Student: The target is a DUF2155 domain-containing protein from Alphaproteobacteria: MKRFALIAALLAATGATAQQKAQSGPGAMLRGLDKVSGQTVDVEMRNGQTLPVFGLDVALGDCRYPADNPTGDAFAYLTIWEKGRTDQLFDGWMIATSPALNALDHARYDVWVMRCITASGD

The starting binder is a nanobody, numbered sequentially along its chain: EVQLVESGGGLVQPGGSLRLSCAASGFTELFPLMGWFRQAPGQEREFVAAIFIIGNMIDYSDSAEGRFTISRDNAKNTVYLQMNSLKPEDTGVYFCARDFSRSIDSPNTVWGQGTQVTVSS

Co-folded model of the target and the binder:
């Protein structure tokens, strides 16, 4: 048995959801994990900002959330690379409610989106 | 390898309608984000509409809101842009895109070849 069985149940729950308008927030709350030490860090980022997260550099391009339910999900566009390297580890959208769909693949570090900073919290 | 193929462009009168299609091939998993950009002569590409497949979220530019509707057919891996009440300023090449931010600078964005839309008075 593989750890992917839960994905099928979640897809069934989302199949009846009506379309929602996305709204851009000015930033995102991310969480990083160092798997070796077990330490975590929460990082508040603004759109266009690049900040270090452990041994990684993380750039936030945008954070989108459901306009009618701002805490219901978060879609963050992230670009991630190791410090001192030029090749990207990740460049795309991460989804707060589906973190395994498009996760960072790194042996030591993990980074994911917790939520968008909403327009009211500008 | 994912390829995006646009169709449905053409010449139309002001006030008319067109339906653009973007078929994705070579991709069997969920598309996290697909959408449309357009480029008028001498201008940068600009965002028109997006659909986030996982969250069923949609997003429109100010110029598209109320006139254009983005939708999808998961069975065909196809995204549509229904364009109504077309105006001459909507003239341009319309590109389908995958995995974009609203900035066109991302190197990982997958672009189609484009389809011409001409709205002539």
């Amino acid at each position: 048995m593989k750890r992917f069985a839960l994905i099928a149940a979640l897809l069934a729950a989302t199949g009846a959801t009506a379309q929602q308008k996305a709204q851009s927030g000015p930033g995102a709350m991310l969480r990083g994990l160092d798997k070796v030490s077990g330490q975590t860090v929460d990082v508040e980022m603004r759109n266009g900002q690049t900040l270090p997260v452990f041994g990684l550099d993380v750039a936030l391009g945008d954070c989108r959330y459901p306009a009618d339910n701002p805490t219901g999900d978060a879609f963050a566009y992230l670009t991630i690379w190791e410090k001192g390297r030029t090749d990207q580890l990740f460049d795309g959208w991460m989804i707060a409610t589906s973190p395994a769909l498009n996760a960072l693949d790194h042996a030591r570090y993990d980074v994911w989106v917790m939520r968008c900073i909403t327009a009211s919290g500008d | 390898e994912v390829q995006l193929v646009e169709s449905g462009g053409g010449l139309v009168q002001p006030g008319g309608s067109l339906r653009l299609s973007c078929a994705a091939s070579g991709f069997t998993e969920l598309f996290p984000l697909m959408g449309w950009f357009r480029q008028a002569p001498g201008q940068e590409r600009e965002f028109v509409a997006a659909i986030f497949i996982i969250g069923n979220m949609i997003d429109y530019s100010d110029s598209a809101e109320g006139r254009f509707t983005i939708s999808r057919d998961n069975a065909k891996n196809t995204v549509y842009l229904q364009m109504n009440s077309l105006k001459p300023e909507d003239t341009g090449v319309y590109f389908c895109a995958r995995d974009f931010s609203r900035s066109i600078d991302s190197p990982n964005t997958v672009w189609g070849q484009g389809t011409q839309v001409t709205v002539s008075s």

All structures and binding outcomes here are computed predictions, not assay results.

What does Ser101Leu in the binder's CDR3 do?

Tutor: It is predicted to boost binding greatly. Serine lies against target Tyr77, while leucine keeps that contact and also reaches target Trp93. A larger nonpolar side chain probably suits these aromatic rings better than a small hydroxyl does. Binder Phe52 also trades target Trp93 for Ala22. This mutant becomes the template, the design on which further substitutions are made.

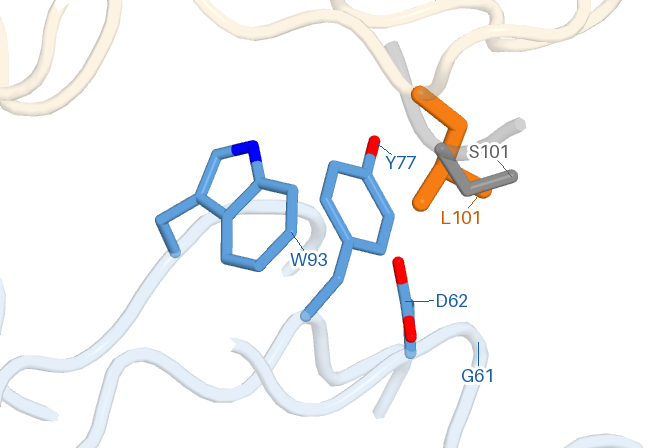
Ser101Leu is shown with the old side chain gray, the new one orange, and target Gly61, Asp62, Tyr77 and Trp93 blue. These views use one predicted model apiece and draw its polar contacts as dashes; the description keeps to bonds found in a majority of the models.

Student: How about Leu33Gly in CDR1?

Tutor: Predicted affinity is far lower than the template's. Leucine rests against target Trp93, and with glycine the model cannot place the binder reliably. Removing the side chain may cost both hydrophobic contact and backbone rigidity.

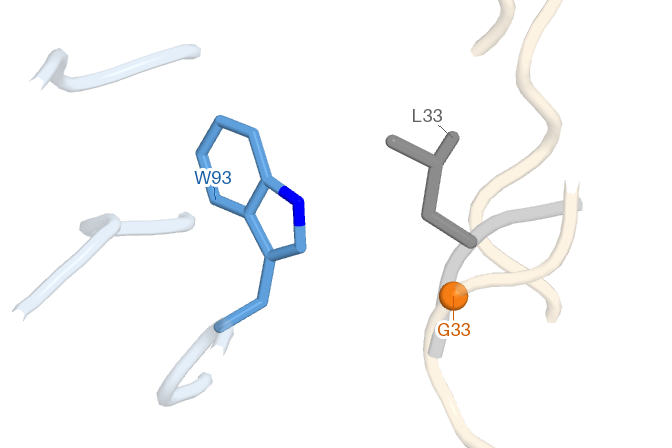
Leu33Gly is shown beside target Trp93.

Student: What happens with Met57Asp in CDR2?

Tutor: By the model, this mutant is much less likely to bind. Methionine nestles among target Ala22, Arg64, Tyr65, Pro66 and Phe75. No dependable complex emerges with aspartate, plausibly because burying a charge in this largely nonpolar patch is costly, even near an arginine.

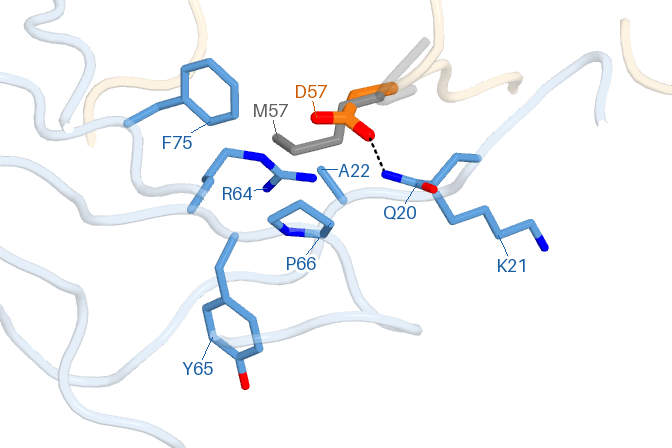
Met57Asp is shown among target residues including Ala22, Arg64, Tyr65, Pro66 and Phe75.

Student: And Phe100His in CDR3?

Tutor: It is predicted to be very harmful. The backbone of Phe100 hydrogen-bonds to target Trp93, whereas histidine only grazes that residue. Binder Ser106 also loses its hydrogen bond to target Tyr77. Since the bond at position 100 comes from the backbone, the phenyl ring may help indirectly, by shaping the loop.

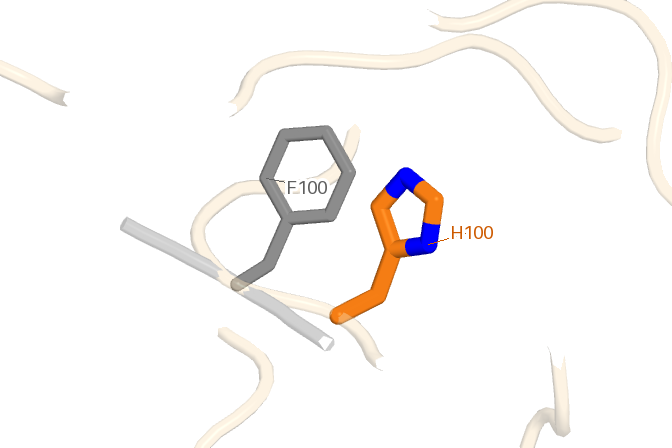
Phe100His is shown with no target residue near enough to be drawn.

Student: What does the model make of Asp99Ile, next door?

Tutor: It predicts sharply diminished binding. Aspartate makes only glancing contact with target Tyr77 and Trp93, yet the mutant has no trustworthy placement. The contacts don't explain this, though the aspartate might support the conformation of CDR3.

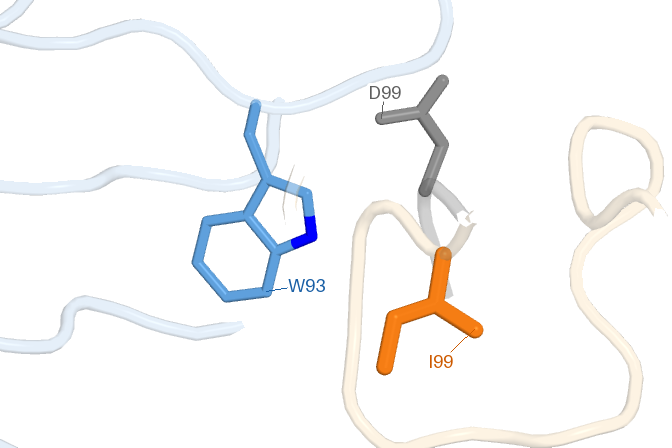
Asp99Ile is overlaid on the template's pose, near target Trp93.

Student: How does Asn108Ile, also in CDR3, fare?

Tutor: Predicted affinity falls steeply. Asparagine sits against target Asp91 and hydrogen-bonds to its backbone. Isoleucine's side chain cannot form such a bond, which may be why the model finds no convincing arrangement for this mutant.

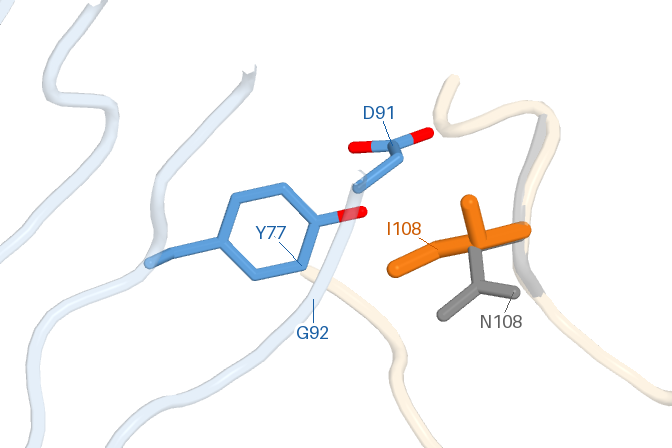
Asn108Ile is overlaid on the template's pose, with target Tyr77, Asp91 and Gly92.

Student: What about Leu101Thr in the binder?

Tutor: It is predicted to diminish binding. Threonine still meets target Tyr77 but, like the original serine, falls short of Trp93. That supports the idea that this position benefits from enough nonpolar reach to span both rings. Leucine stays.

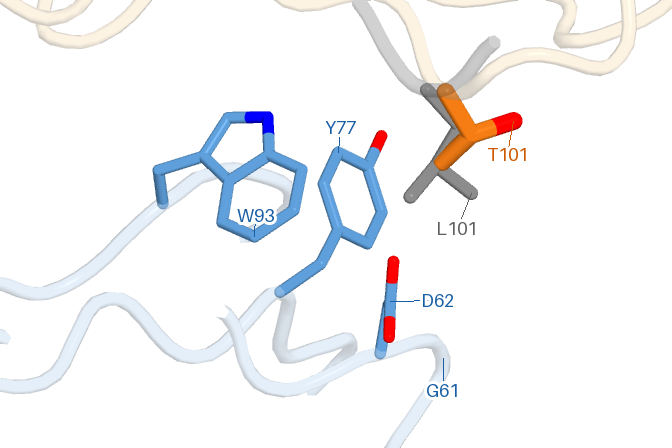
Leu101Thr is shown with target Gly61, Asp62, Tyr77 and Trp93.

Student: What does Leu33Val in CDR1 do?

Tutor: Predicted affinity is higher, so the template now carries Leu33Val/Ser101Leu. Valine preserves the contact with target Trp93, and binder Pro32 and Ile53 now lean on target Phe75. The shorter side chain may let these residues settle closer while supplying the nonpolar surface that glycine lacks.

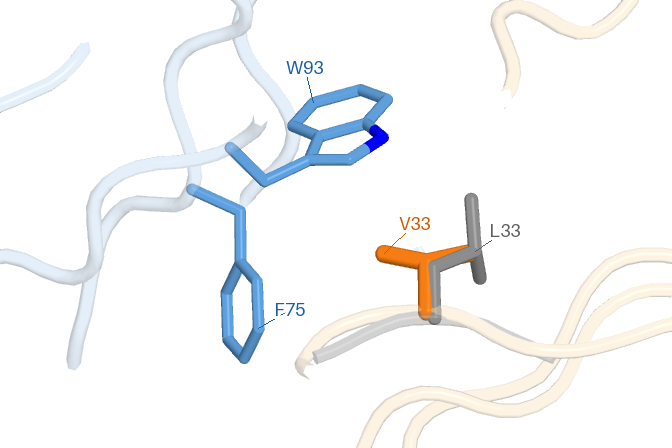
Leu33Val is shown next to target Phe75 and Trp93.

Student: And Met57Phe in CDR2?

Tutor: That substitution is predicted to be strongly harmful. The ring keeps target Pro66 and Phe75 but exchanges Ala22 and Tyr65 for the more polar Gln20 and Asp73. Binder Pro32 also loses target Phe75 and Ile95. A rigid ring probably cannot follow methionine's flexible path, and so shifts the surrounding interface.

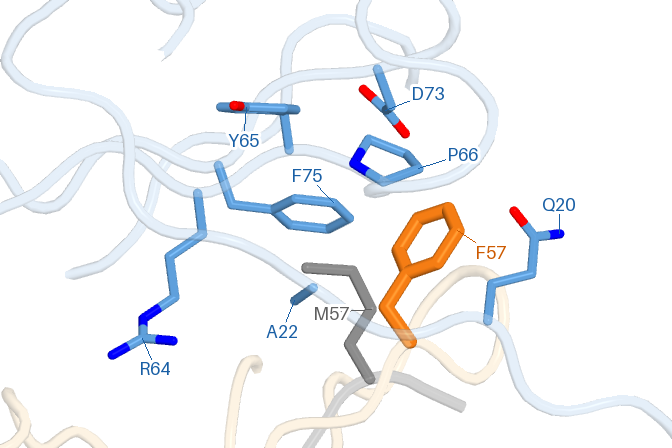
Met57Phe is shown with target residues including Gln20, Ala22, Tyr65, Pro66, Asp73 and Phe75.

Student: What happens with Gly55Leu in the same loop?

Tutor: The mutant is less likely to bind, by the model. Leucine reaches target Pro66, Asp73 and Phe75, but glycine's backbone hydrogen bond to target Gln20 disappears, as does binder Pro32's contact with Phe75. Glycine may permit a loop shape that is worth more than the added packing.

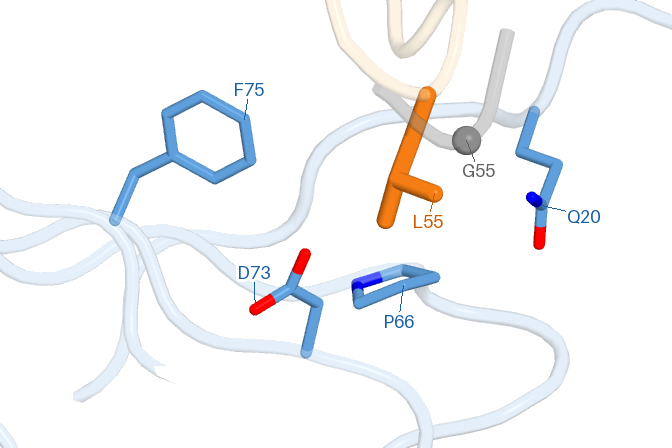
Gly55Leu is shown near target Gln20, Pro66, Asp73 and Phe75.

Student: How about Met57Trp?

Tutor: Predicted affinity is much lower. Tryptophan retains target Tyr65, Pro66 and Phe75 and adds Gln20 and Asp73, but loses Ala22. Binder Pro32 and Ile53 both come away from target Phe75. As with phenylalanine, the bulk seems to disturb nearby packing, and a salt bridge gained between binder Glu65 and target Lys21 does not make up for it.

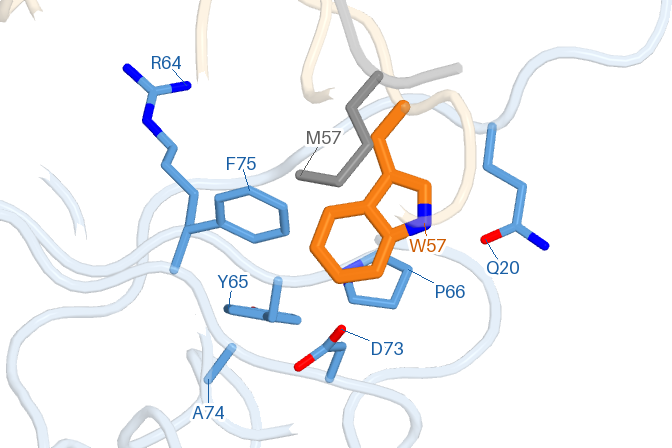
Met57Trp is shown among target residues including Gln20, Tyr65, Pro66, Asp73 and Phe75.

Student: What is the result of Ile53Glu in CDR2?

Tutor: Binding is predicted to diminish greatly. Isoleucine lies against Phe75 and the target's own Leu101, while glutamate hardly reaches either. A carboxylate is presumably a poor partner for these hydrophobic side chains.

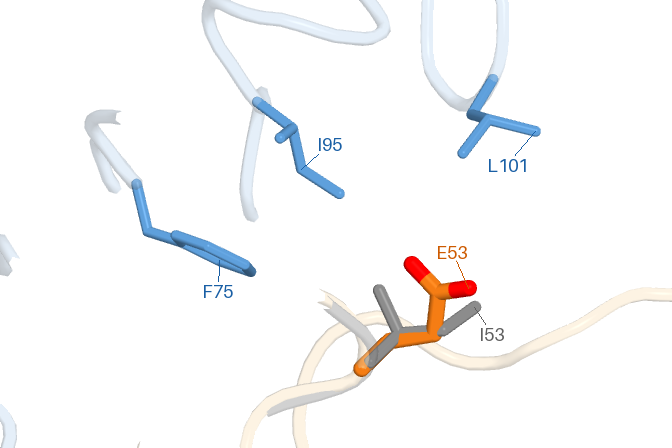
Ile53Glu is shown with target Phe75, Ile95 and Leu101.

Student: And Ile58Phe, further along CDR2?

Tutor: The model rates it harmful. Both residues pair backbone to backbone with target Gln20 and Ala22 and touch Gln19 and Gln20, and the ring adds Lys21. However, the backbone hydrogen bonds from binder Gly55 to target Gln20 and from binder Ile70 to target Gln19 are lost. The larger side chain may nudge this stretch of the target out of place.

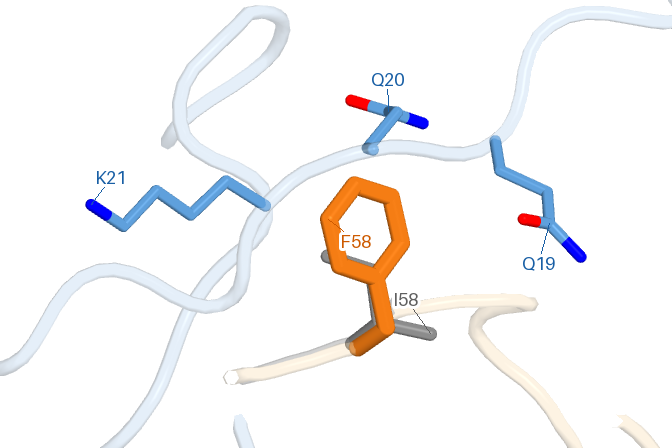
Ile58Phe is shown alongside target Gln19, Gln20 and Lys21.

Student: What does Phe100Tyr in CDR3 do?

Tutor: It makes binding far less likely, by the model. Tyrosine only brushes target Arg64 and Trp93, and the backbone hydrogen bond to Trp93 is gone, as with histidine. Binder Asn108 loses its bond to the backbone of target Asp91, and binder Pro32 loses target Phe75 and Ile95. Both replacements add polarity, suggesting that the loop relies on a wholly nonpolar ring here.

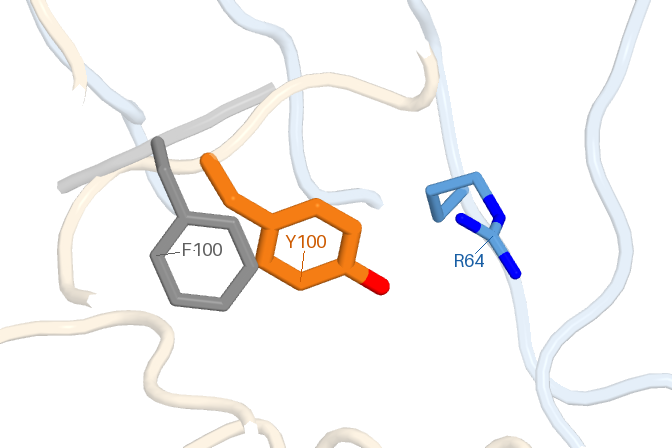
Phe100Tyr is shown near target Arg64.

Student: How does Ile58Val in CDR2 fare?

Tutor: It is predicted to be helpful, and joins the template. Valine keeps the backbone pairing with target Gln20 and Ala22 and the contact with Gln19, giving up the packing against Gln20. Hydrogen bonds appear from binder Asn56 to the backbone of target Thr17 and from binder Asn108 to target Asp91. Given the phenylalanine result, a compact, strand-favoring side chain seems to fit best.

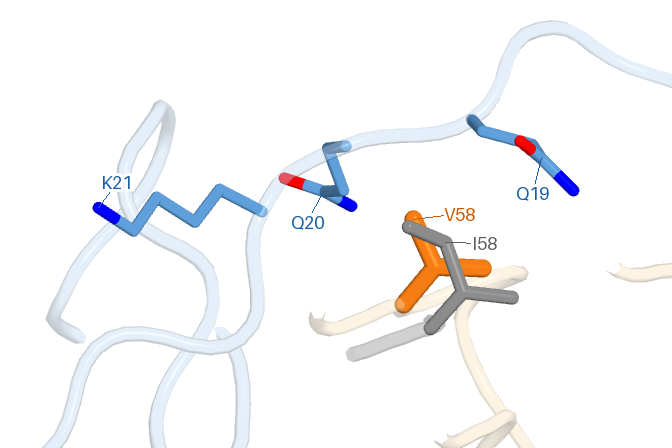
Ile58Val is shown alongside target Gln19, Gln20 and Lys21.

Student: What about Met57Leu?

Tutor: Predicted affinity is lower. Leucine holds on to target Gln20, Pro66 and Phe75 but misses Ala22 and Tyr65. Hydrophobicity alone appears insufficient, and methionine's long, unbranched shape probably matters too.

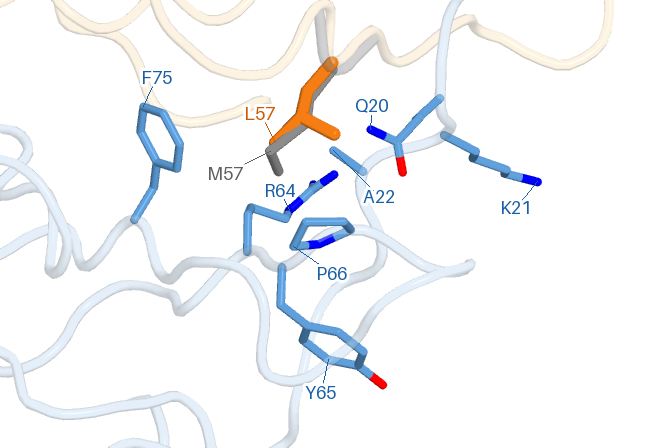
Met57Leu is shown with target residues including Gln20, Ala22, Tyr65, Pro66 and Phe75.

Student: And Ser106Thr in CDR3?

Tutor: It is predicted to be harmless, with binding about unchanged. Serine scarcely meets target Tyr77 in this template, whereas threonine rests against it and forms a hydrogen bond. The extra contacts bring no evident gain, so the template keeps serine.

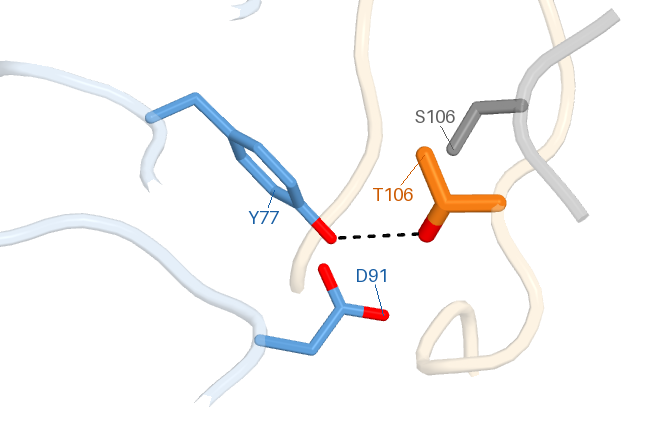
Ser106Thr is shown with target Tyr77 and Asp91.

Student: What happens with Asn56Thr in CDR2?

Tutor: It is predicted to diminish binding. Asparagine hydrogen-bonds to target Thr17 and the backbone of Ala18, and lies against Gln19. Threonine retains only the backbone pairing with target Gln20, and binder Gly55 and Met57 lose their contacts with that residue. It probably lacks the reach of asparagine's amide.

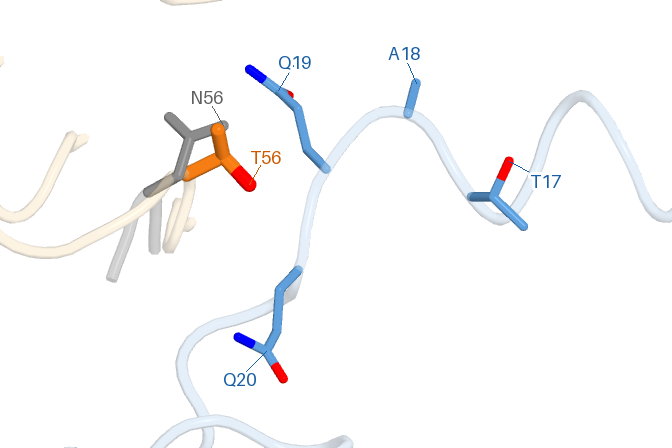
Asn56Thr is shown beside target Thr17, Ala18, Gln19 and Gln20.

Student: Which design comes out best overall?

Tutor: The Leu33Val/Ile58Val/Ser101Leu mutant, with a confidently modelled interface and far higher predicted affinity than the starting nanobody. Its sequence is: EVQLVESGGGLVQPGGSLRLSCAASGFTELFPVMGWFRQAPGQEREFVAAIFIIGNMVDYSDSAEGRFTISRDNAKNTVYLQMNSLKPEDTGVYFCARDFLRSIDSPNTVWGQGTQVTVSS

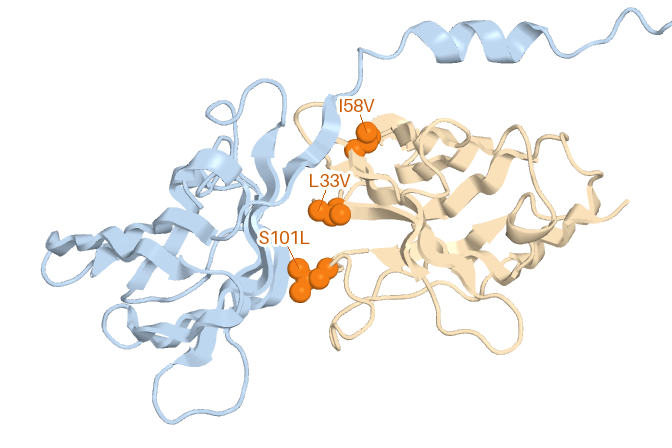
The whole final complex is shown with the target pale blue, the binder pale orange and the Leu33Val/Ile58Val/Ser101Leu side chains as orange spheres.

Student: So what does this target want from a binder?

Tutor: The predictions favor well-fitted nonpolar side chains against its aromatic surface. Binder Leu101 spans target Tyr77 and Trp93, binder Val33 meets Trp93, and binder Pro32, Phe52, Ile53 and Ile54 gather around target Phe75. Flexible methionine is preferred at binder position 57, among target Ala22, Tyr65, Pro66 and Phe75.

They also favor CDR2 running along target Thr17 to Ala22, with backbone hydrogen bonds from Gly55, Asn56 and a compact Val58. In CDR3, they favor keeping Asp99, Phe100 with its backbone bond to target Trp93, and Asn108 as a polar partner for target Asp91, while position 106 accepts serine or threonine.

The predictions argue against negative charge at binder positions 53 and 57, aromatic bulk at 57 and 58, polar rings at 100, small polar residues at 101 and glycine at 33. Added contacts are not expected to help when they come at the expense of the backbone bonds or the packing around target Phe75.